Scientist: Which surface of the target does this binder cover? The target is a thermonuclease family protein from Heliobacterium, and the starting design is a helical minibinder of 91 residues.

Target sequence: MFVNYTYNAKVTRVIDGDTFEAEVDLGFHVIIKERFRLYGLNAPEIHGEDKARGERSKQWLARRLEGQVVTVNSVRKEKYGRWLAVVNAAGKNVNDEMVAEGLAVNYMLGK

Starting design: SELASMLRSLAEAVQRQGSPEARFRFAEAYFELNQVHQNYEGDDESDRRAVERILRQMFPALGYDPDDPAVKRQIERMLDAWEAYAREAAQ

Modelled complex:
């Protein structure tokens, strides 16, 4: 049986279309700041040849999340110090919304 | 509460000097601590053992040996603080 690690977090800054920073409420009035990556998807890069698409994904995510308290389901720690997470905002799965809106593509496990 | 102060101090240490791995594991242990508290049924001995196990998991992530006498004393203080908090909330 898996432990389902779920946290309330206030999103403070969206970095790009699949990465954001948030203040994680641990309970007992304790907050930590962490960086998150949306699990299971890739958004276009905000640099280089795909800049315009990357900026569109980033702006959508910022409009959706910045300043909001969301629920993050931690899937696992990413190798580069980001928490891999499924994000729920106002009862909706934001990871799925991004793919459905054409702002990100599904990404195979293992990367 | 005294527990909140102790947990805040650990969180500050993790934020200041912990690796990303340490912060991640601290958050997981912290979540498990909240789960024990939410399911508190007044069986102090069983709950106390669960909390002790969780607290012992927090210290290696911060680079501390949970069998070090100073660390064991800190864990005992945190256990006592947790018990006081849990009993007060049950009233």
């Amino acid at each position: 049986m898996f432990v389902n690690y779920t946290y309330n977090a206030k999103v403070t800054r969206v970095i790009d279309g699949d990465t954001f920073e948030a203040e994680v409420d641990l309970g007992f009035h304790v907050i930590i700041k962490e960086r998150f990556r949306l699990y299971g998807l890739n958004a276009p890069e905000i640099h280089g040849e795909d800049k315009a698409r990357g900026e569109r994904s980033k702006q959508w995510l910022a409009r959706r999340l910045e300043g909001q308290v969301v629920t993050v389901n931690s899937v696992r720690k990413e190798k580069y110090g980001r928490w891999l997470a499924v994000v729920n905002a106002a009862g909706k799965n934001v990871n799925d919304e991004m793919v459905a809106e054409g702002l990100a593509v599904n990404y195979m496990l293992g990367k | 509460s005294e527990l909140a102060s102790m947990l805040r101090s650990l969180a500050e240490a993790v934020q200041r000097q912990g690796s990303p791995e340490a912060r991640f594991r601290f958050a997981e242990a912290y979540f498990e601590l909240n789960q024990v508290h939410q399911n508190y049924e007044g069986d102090d001995e069983s709950d106390r053992r669960a909390v002790e196990r969780i607290l012992r998991q927090m210290f290696p992530a911060l680079g501390y040996d949970p069998d070090d006498p100073a660390v064991k004393r800190q864990i005992e203080r945190m256990l006592d603080a947790w018990e006081a908090y849990a009993r007060e909330a049950a009233q």

Colleague: It covers several strands and their neighbouring loops. Binder helix 2 runs across the target's Tyr5, Tyr7, Lys77 and Trp83, while helices 1, 2 and 4 gather around the target's Phe28, an aromatic loop residue. Every structure and outcome here is computed from models of the interface, and none is measured.

Scientist: The first trial is Arg23His, in helix 2. What happens?

Colleague: It ranks about the same, so the starting sequence remains the working design. Arginine forms a salt bridge with the target's Glu34. The shorter histidine instead lies against target Lys77 and Trp83, hydrogen bonding to the lysine. Binder Gln15 picks up a hydrogen bond to Glu34, while binder Glu21 loses its salt bridge to Lys77. The gains and losses appear to cancel.

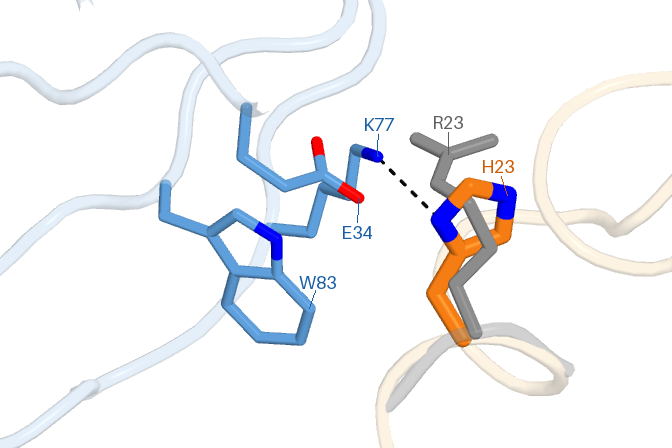
Arg23His, with the old binder laid onto the new pose, showing the old side chain in gray, the new one in orange, and target Glu34, Lys77 and Trp83 in blue. Throughout, dashed lines are the polar contacts of just the one model drawn; only those that persist from model to model count as bonds in the text.

Scientist: And Phe24Val, next door?

Colleague: That is predicted to bind far worse. Phenylalanine rests against the target's Arg76, Lys77 and Trp83, and with valine the binder cannot be placed reliably. Removing the broad ring probably leaves too little contact with this patch.

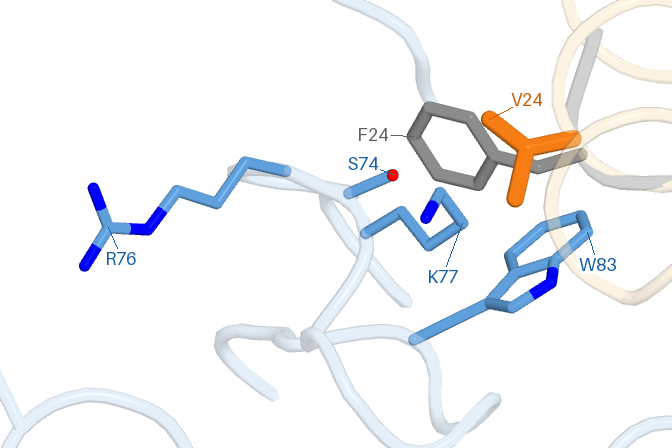
Phe24Val laid onto the earlier design's pose, beside target Arg76, Lys77 and Trp83.

Scientist: What about Phe31Tyr, further along helix 2?

Colleague: The ranking hardly moves, and Phe31 stays. Either ring covers the target's Val3, Tyr5, Thr6 and Tyr7. The added hydroxyl hydrogen bonds to the backbone of target Asn4, while binder Leu33 loses touch with target Phe28. There seems to be room for the hydroxyl, but no net benefit.

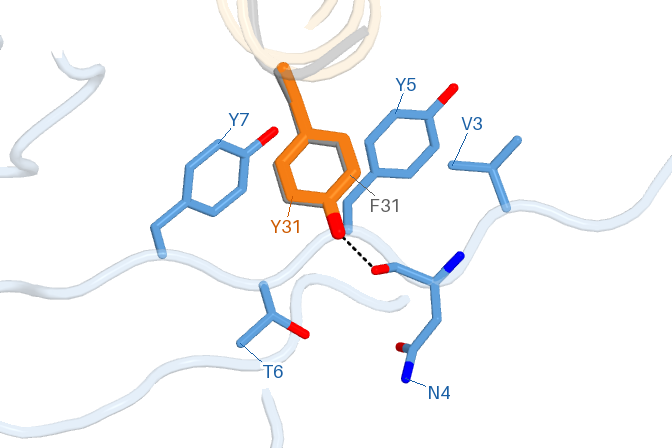
Phe31Tyr beside the target stretch from Val3 to Tyr7.

Scientist: Suppose two earlier mutations come together, as Arg23His/Phe24Val?

Colleague: The pair ranks better and becomes the working design. His23 gives up arginine's salt bridge to target Glu34 and settles against target Lys77 and Trp83, while Val24 keeps contact with Trp83. Binder Gln15 again hydrogen bonds to Glu34. Histidine plausibly covers some of the surface that Phe24 vacates, making the smaller valine a good fit. Neither mutation helps alone, so the gain belongs to the combination.

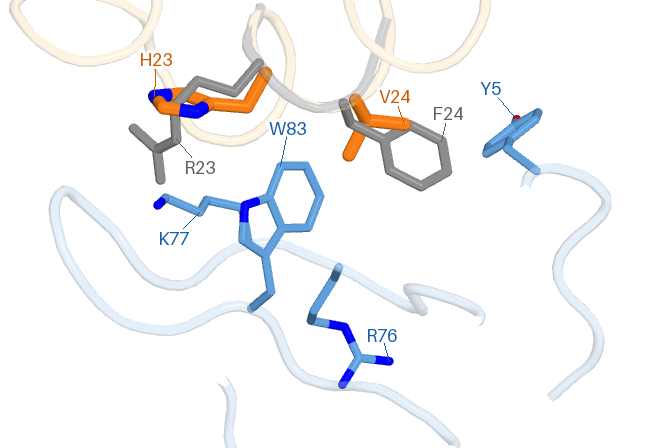
Arg23His/Phe24Val, with the old binder laid onto the new pose, near target Tyr5, Arg76, Lys77 and Trp83.

Scientist: From there, how does Ala27Val fare in the middle of helix 2?

Colleague: It is expected to hurt, so alanine stays. The backbone hydrogen bond to target Tyr7 survives, and valine adds contact with target Tyr5, Tyr7 and Trp83. Those contacts don't explain the decline, though valine's branched side chain generally suits a helix less well than alanine's methyl group.

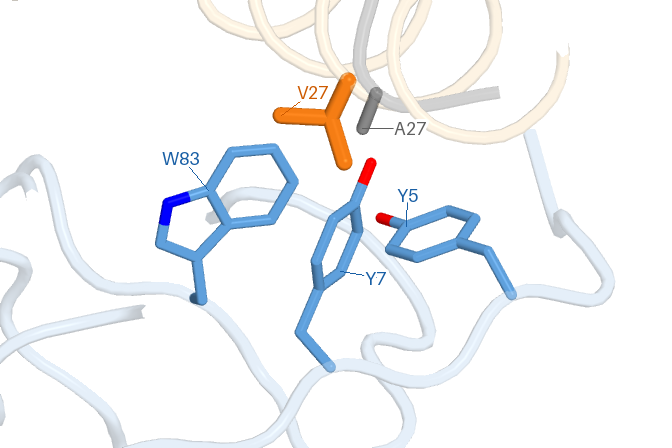
Ala27Val among target Tyr5, Tyr7 and Trp83.

Scientist: What does Phe31His do, one turn along?

Colleague: It is inferior by the score. In the working design, Phe31 touches target Tyr5 and Thr6 and makes a backbone hydrogen bond to Tyr7. Histidine retains only Tyr5, and binder Gln15 loses contacts with target Ile32 and Glu34. A smaller, more polar ring probably covers this surface less well.

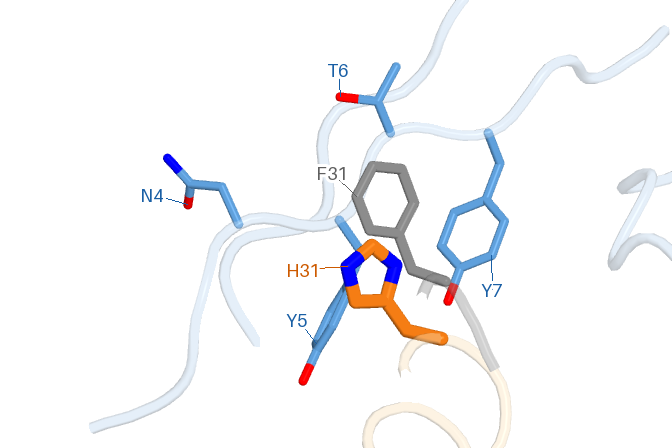
Phe31His with target Asn4, Tyr5, Thr6 and Tyr7.

Scientist: And Asn34Val, also in helix 2?

Colleague: This mutation is predicted to destabilize the complex severely. Asparagine hydrogen bonds to the backbone of target Leu26 and sits against Phe28, whereas the valine variant has no dependable bound arrangement. Valine's side chain cannot form hydrogen bonds, which suggests that this polar link helps position the binder.

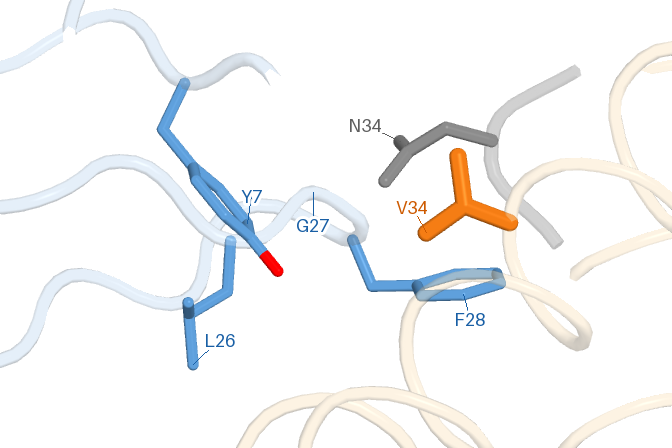
Asn34Val near target Leu26, Gly27 and Phe28.

Scientist: How does Tyr30Met compare, on the same helix?

Colleague: It is predicted to bind better and is carried forward. Tyrosine contacts target Leu26, Gly27 and Phe28, with a hydrogen bond to the Gly27 backbone. Methionine gives up that bond and nestles among Leu26, Phe28 and Val30, where a flexible, nonpolar chain may fit more comfortably. Elsewhere, binder Ala4 reaches target His29, and binder His23 leaves Lys77 and Trp83 to hydrogen bond with target Glu34.

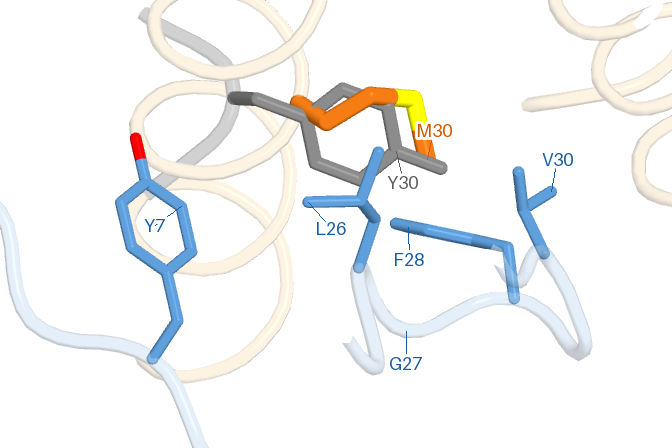
Tyr30Met beside target Leu26, Gly27, Phe28 and Val30.

Scientist: What comes of Leu7Gln/Ala27Leu, in helices 1 and 2?

Colleague: It ranks far worse, with no convincing placement on the target. Leu7 normally contacts target Phe28, and Ala27 now fits against target Tyr7, Leu26 and Trp83. Glutamine makes a nonpolar contact polar, while leucine may crowd a tight space. This trial cannot separate their effects.

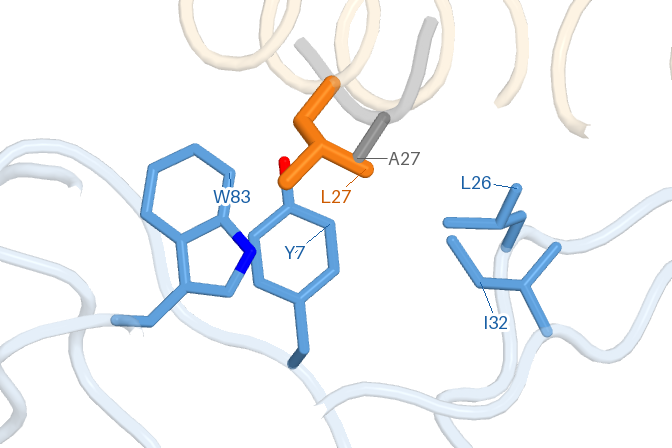
Ala27Leu among target Tyr7, Leu26, Ile32 and Trp83.

Scientist: How does Phe31His fare with Met30 in place?

Colleague: Here it is expected to hurt a great deal. Phenylalanine spans target Tyr5, Thr6 and Tyr7, and histidine again keeps only Tyr5. Binder Trp82 gains contact with target Phe28, but binder His37 loses it, and binder Ala4 parts from target His29. Both backgrounds point to a need for a large aromatic ring at position 31.

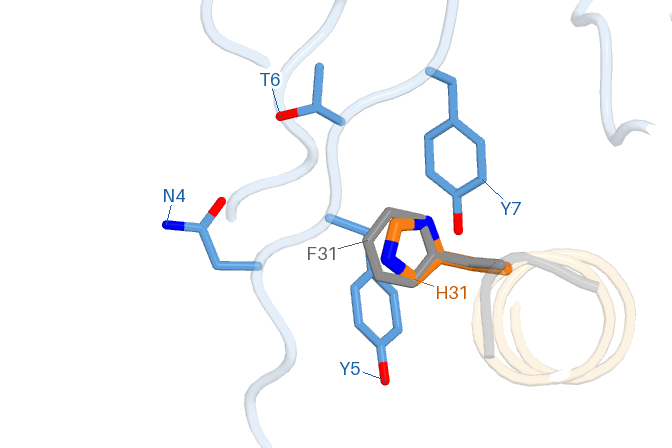
Phe31His alongside the target stretch from Asn4 to Tyr7.

Scientist: What about Glu28Ala in helix 2?

Colleague: The variant is predicted to bind worse, so Glu28 stays. Both side chains touch target Tyr5, and alanine even shows a backbone hydrogen bond to target Tyr7. The contacts offer no clear explanation, although the longer glutamate may cover more of the Tyr5 ring.

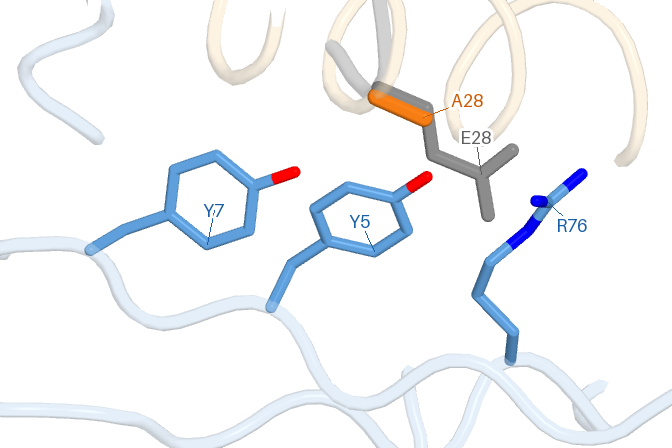
Glu28Ala near target Tyr5, Tyr7 and Arg76.

Scientist: And Ala4Glu, near the start of helix 1?

Colleague: It is predicted to stabilize the complex and joins the working design. Alanine touches only target His29. Glutamate reaches Phe28 as well and hydrogen bonds to His29. Binder Trp82 also comes against Phe28, while binder Arg8 loses contact with target Val30. The longer side chain seems to extend the binder's hold on this loop.

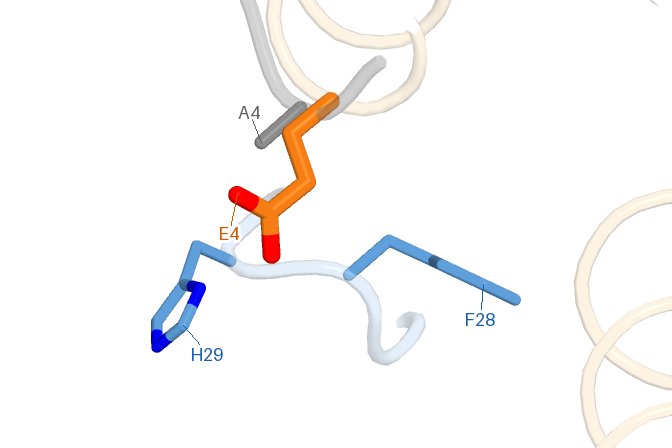
Ala4Glu beside target Phe28 and His29.

Scientist: What does Pro20Phe do at the beginning of helix 2?

Colleague: It is level by the score, and proline remains. Proline touches target Gly81, while phenylalanine extends to Arg82 and Trp83 too. Meanwhile, binder Ala27 loses contact with target Leu26. Covering more of this edge brings no evident advantage.

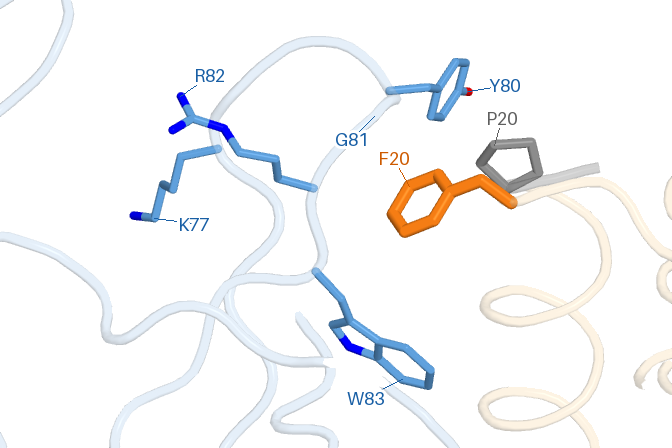
Pro20Phe near target Gly81, Arg82 and Trp83.

Scientist: How about Leu7Phe in helix 1?

Colleague: Predicted binding is essentially unchanged, so leucine is retained. Both residues lean against target Phe28, suggesting that either an aliphatic or an aromatic side chain can supply the nonpolar surface here.

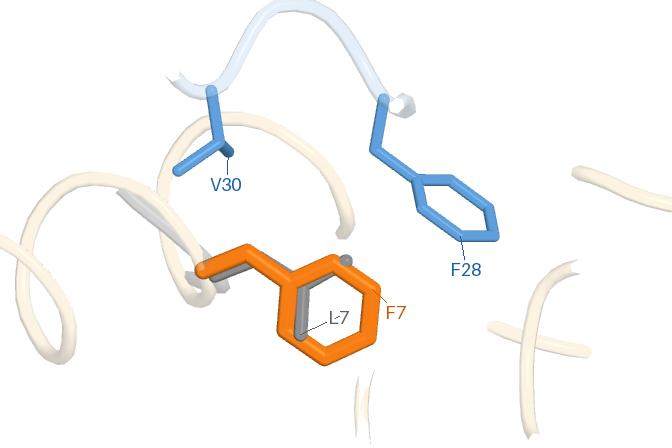
Leu7Phe with target Phe28 and Val30.

Scientist: And Trp82Tyr, over in helix 4?

Colleague: It ranks about the same and is not adopted. Tryptophan touches target Phe28, whereas tyrosine makes no consistent contact with the target. That particular contact therefore appears to contribute little.

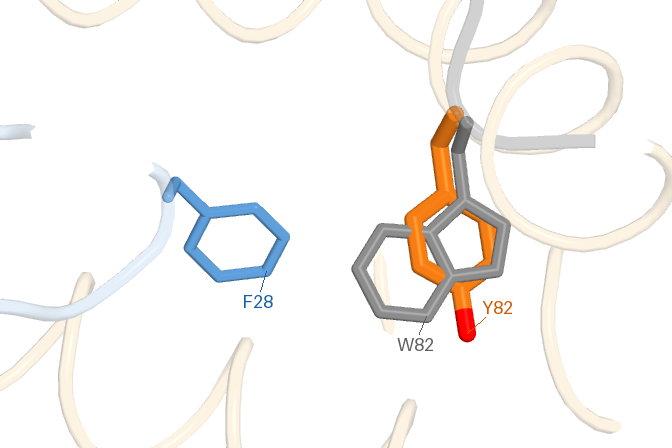
Trp82Tyr near target Phe28.

Scientist: What happens with Glu4Ala/Met30Gln, in helices 1 and 2?

Colleague: The pair is far inferior by the score, and no reliable complex emerges. It removes both the glutamate that meets target Phe28 and His29 and the methionine among target Leu26, Phe28 and Val30. An earlier working design has Ala4 and differs from this variant only at position 30, so glutamine is the likely reason the binder loses its footing. Its polar amide is a poor match for that hydrophobic patch.

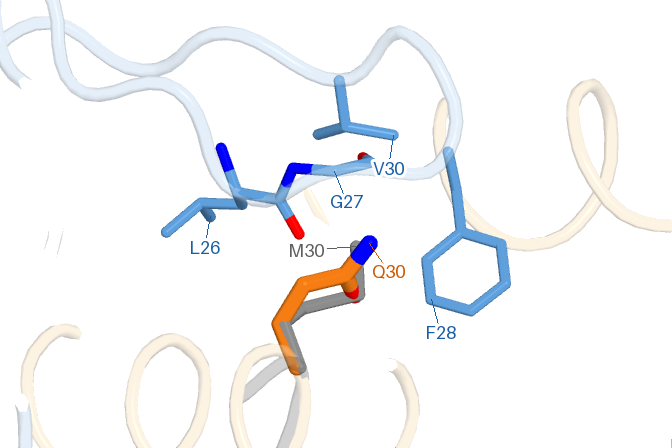
Met30Gln laid onto the earlier design's pose, beside target Leu26, Gly27, Phe28 and Val30.

Scientist: What about Leu3Val/Glu32Lys, on those same helices?

Colleague: Together they are expected to hurt. Leu3 sits against target Phe28, which the shorter valine only grazes. Glu32 contacts and hydrogen bonds to target Tyr5, which lysine scarcely meets. Binder Trp82 loses Phe28 as well. Contact thins at both sites, so neither mutation can be singled out.

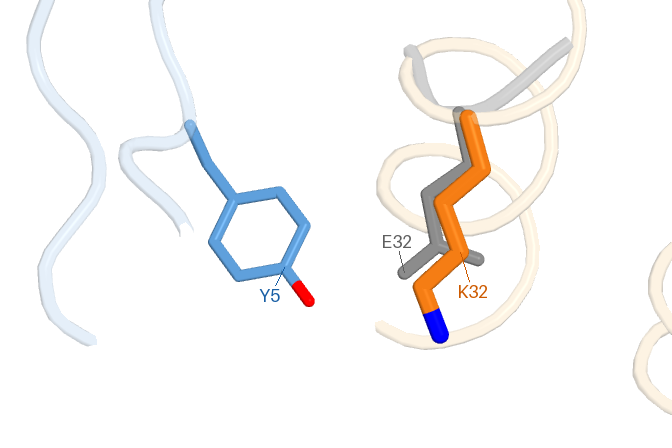
Glu32Lys beside target Tyr5.

Scientist: How does Glu4Gln/Pro20Lys do, near the start of each of those helices?

Colleague: It makes no appreciable difference to the ranking, so the working design stands. Gln4 keeps contact with target Phe28 but loses His29, and Lys20 touches target Gly81 just as proline does. Unless lysine compensates, reaching Phe28 may matter more at position 4 than the charge or the hydrogen bond to His29.

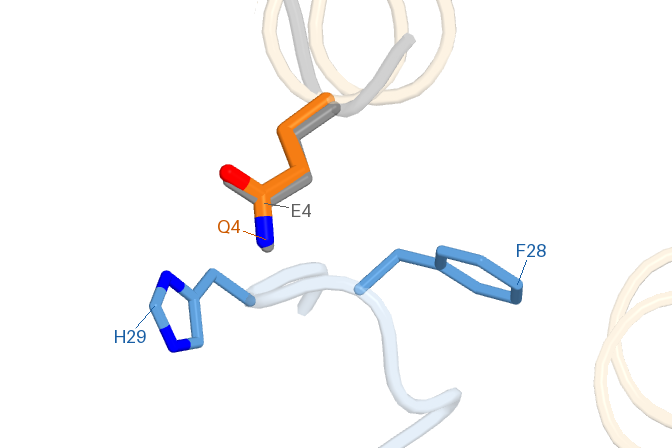
Glu4Gln with target Phe28 and His29.

Scientist: And Met30Asp in helix 2?

Colleague: It is predicted to bind far worse. Methionine lies among target Leu26, Phe28 and Val30, while aspartate leaves the binder without a credible position. Burying a short, charged side chain there would probably cost favorable interactions with water and return little, in keeping with the glutamine result.

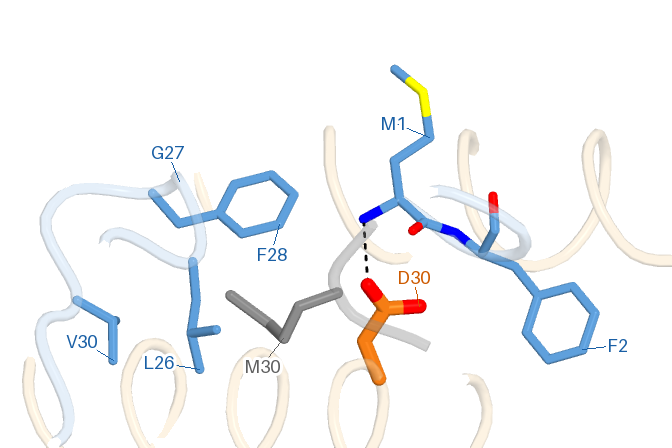
Met30Asp laid onto the earlier design's pose, near target Leu26, Gly27, Phe28 and Val30.

Scientist: Which design is best overall?

Colleague: The one carrying Ala4Glu/Arg23His/Phe24Val/Tyr30Met. It ranks far better than the start, and its interface is predicted with confidence.

Final design: SELESMLRSLAEAVQRQGSPEAHVRFAEAMFELNQVHQNYEGDDESDRRAVERILRQMFPALGYDPDDPAVKRQIERMLDAWEAYAREAAQ

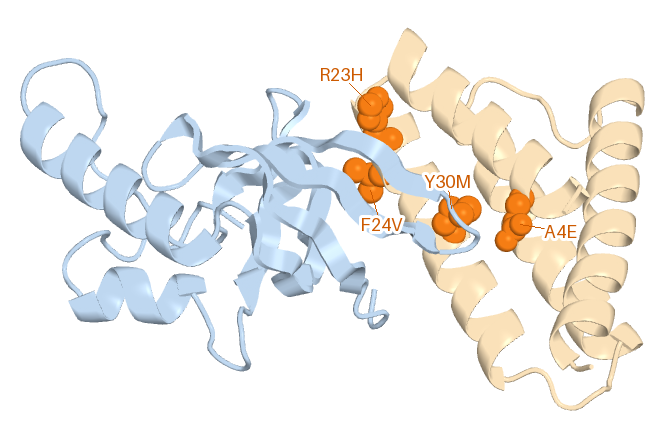
The whole final complex, with the target in pale blue, the binder in pale orange, and the side chains that differ from the start as orange spheres.

Scientist: So what does this target want from a binder?

Colleague: The predictions favor a largely nonpolar cradle around target Phe28, built from binder Leu3, Leu7, Met30, Leu33 and Tyr85. Position 7 accepts leucine or phenylalanine, and methionine is the best of the residues tried at 30. Beside them, the models favor Asn34 for its hydrogen bond to the target backbone, and a longer polar side chain such as glutamate at position 4.

Over target Tyr5, Tyr7 and Trp83, they favor phenylalanine or tyrosine at binder position 31, a small alanine at 27 and glutamate at 28, with Glu32 supplying a hydrogen bond to Tyr5. His23 and Val24 are favored as a pair, which shows why neighbouring mutations are worth testing together.

They argue against glutamine or aspartate at 30, histidine at 31, valine at 34, extra bulk at 27, and valine at 24 while Arg23 remains. Added contacts alone do not reliably improve predicted binding, so each side chain's size and polarity should suit the patch it faces.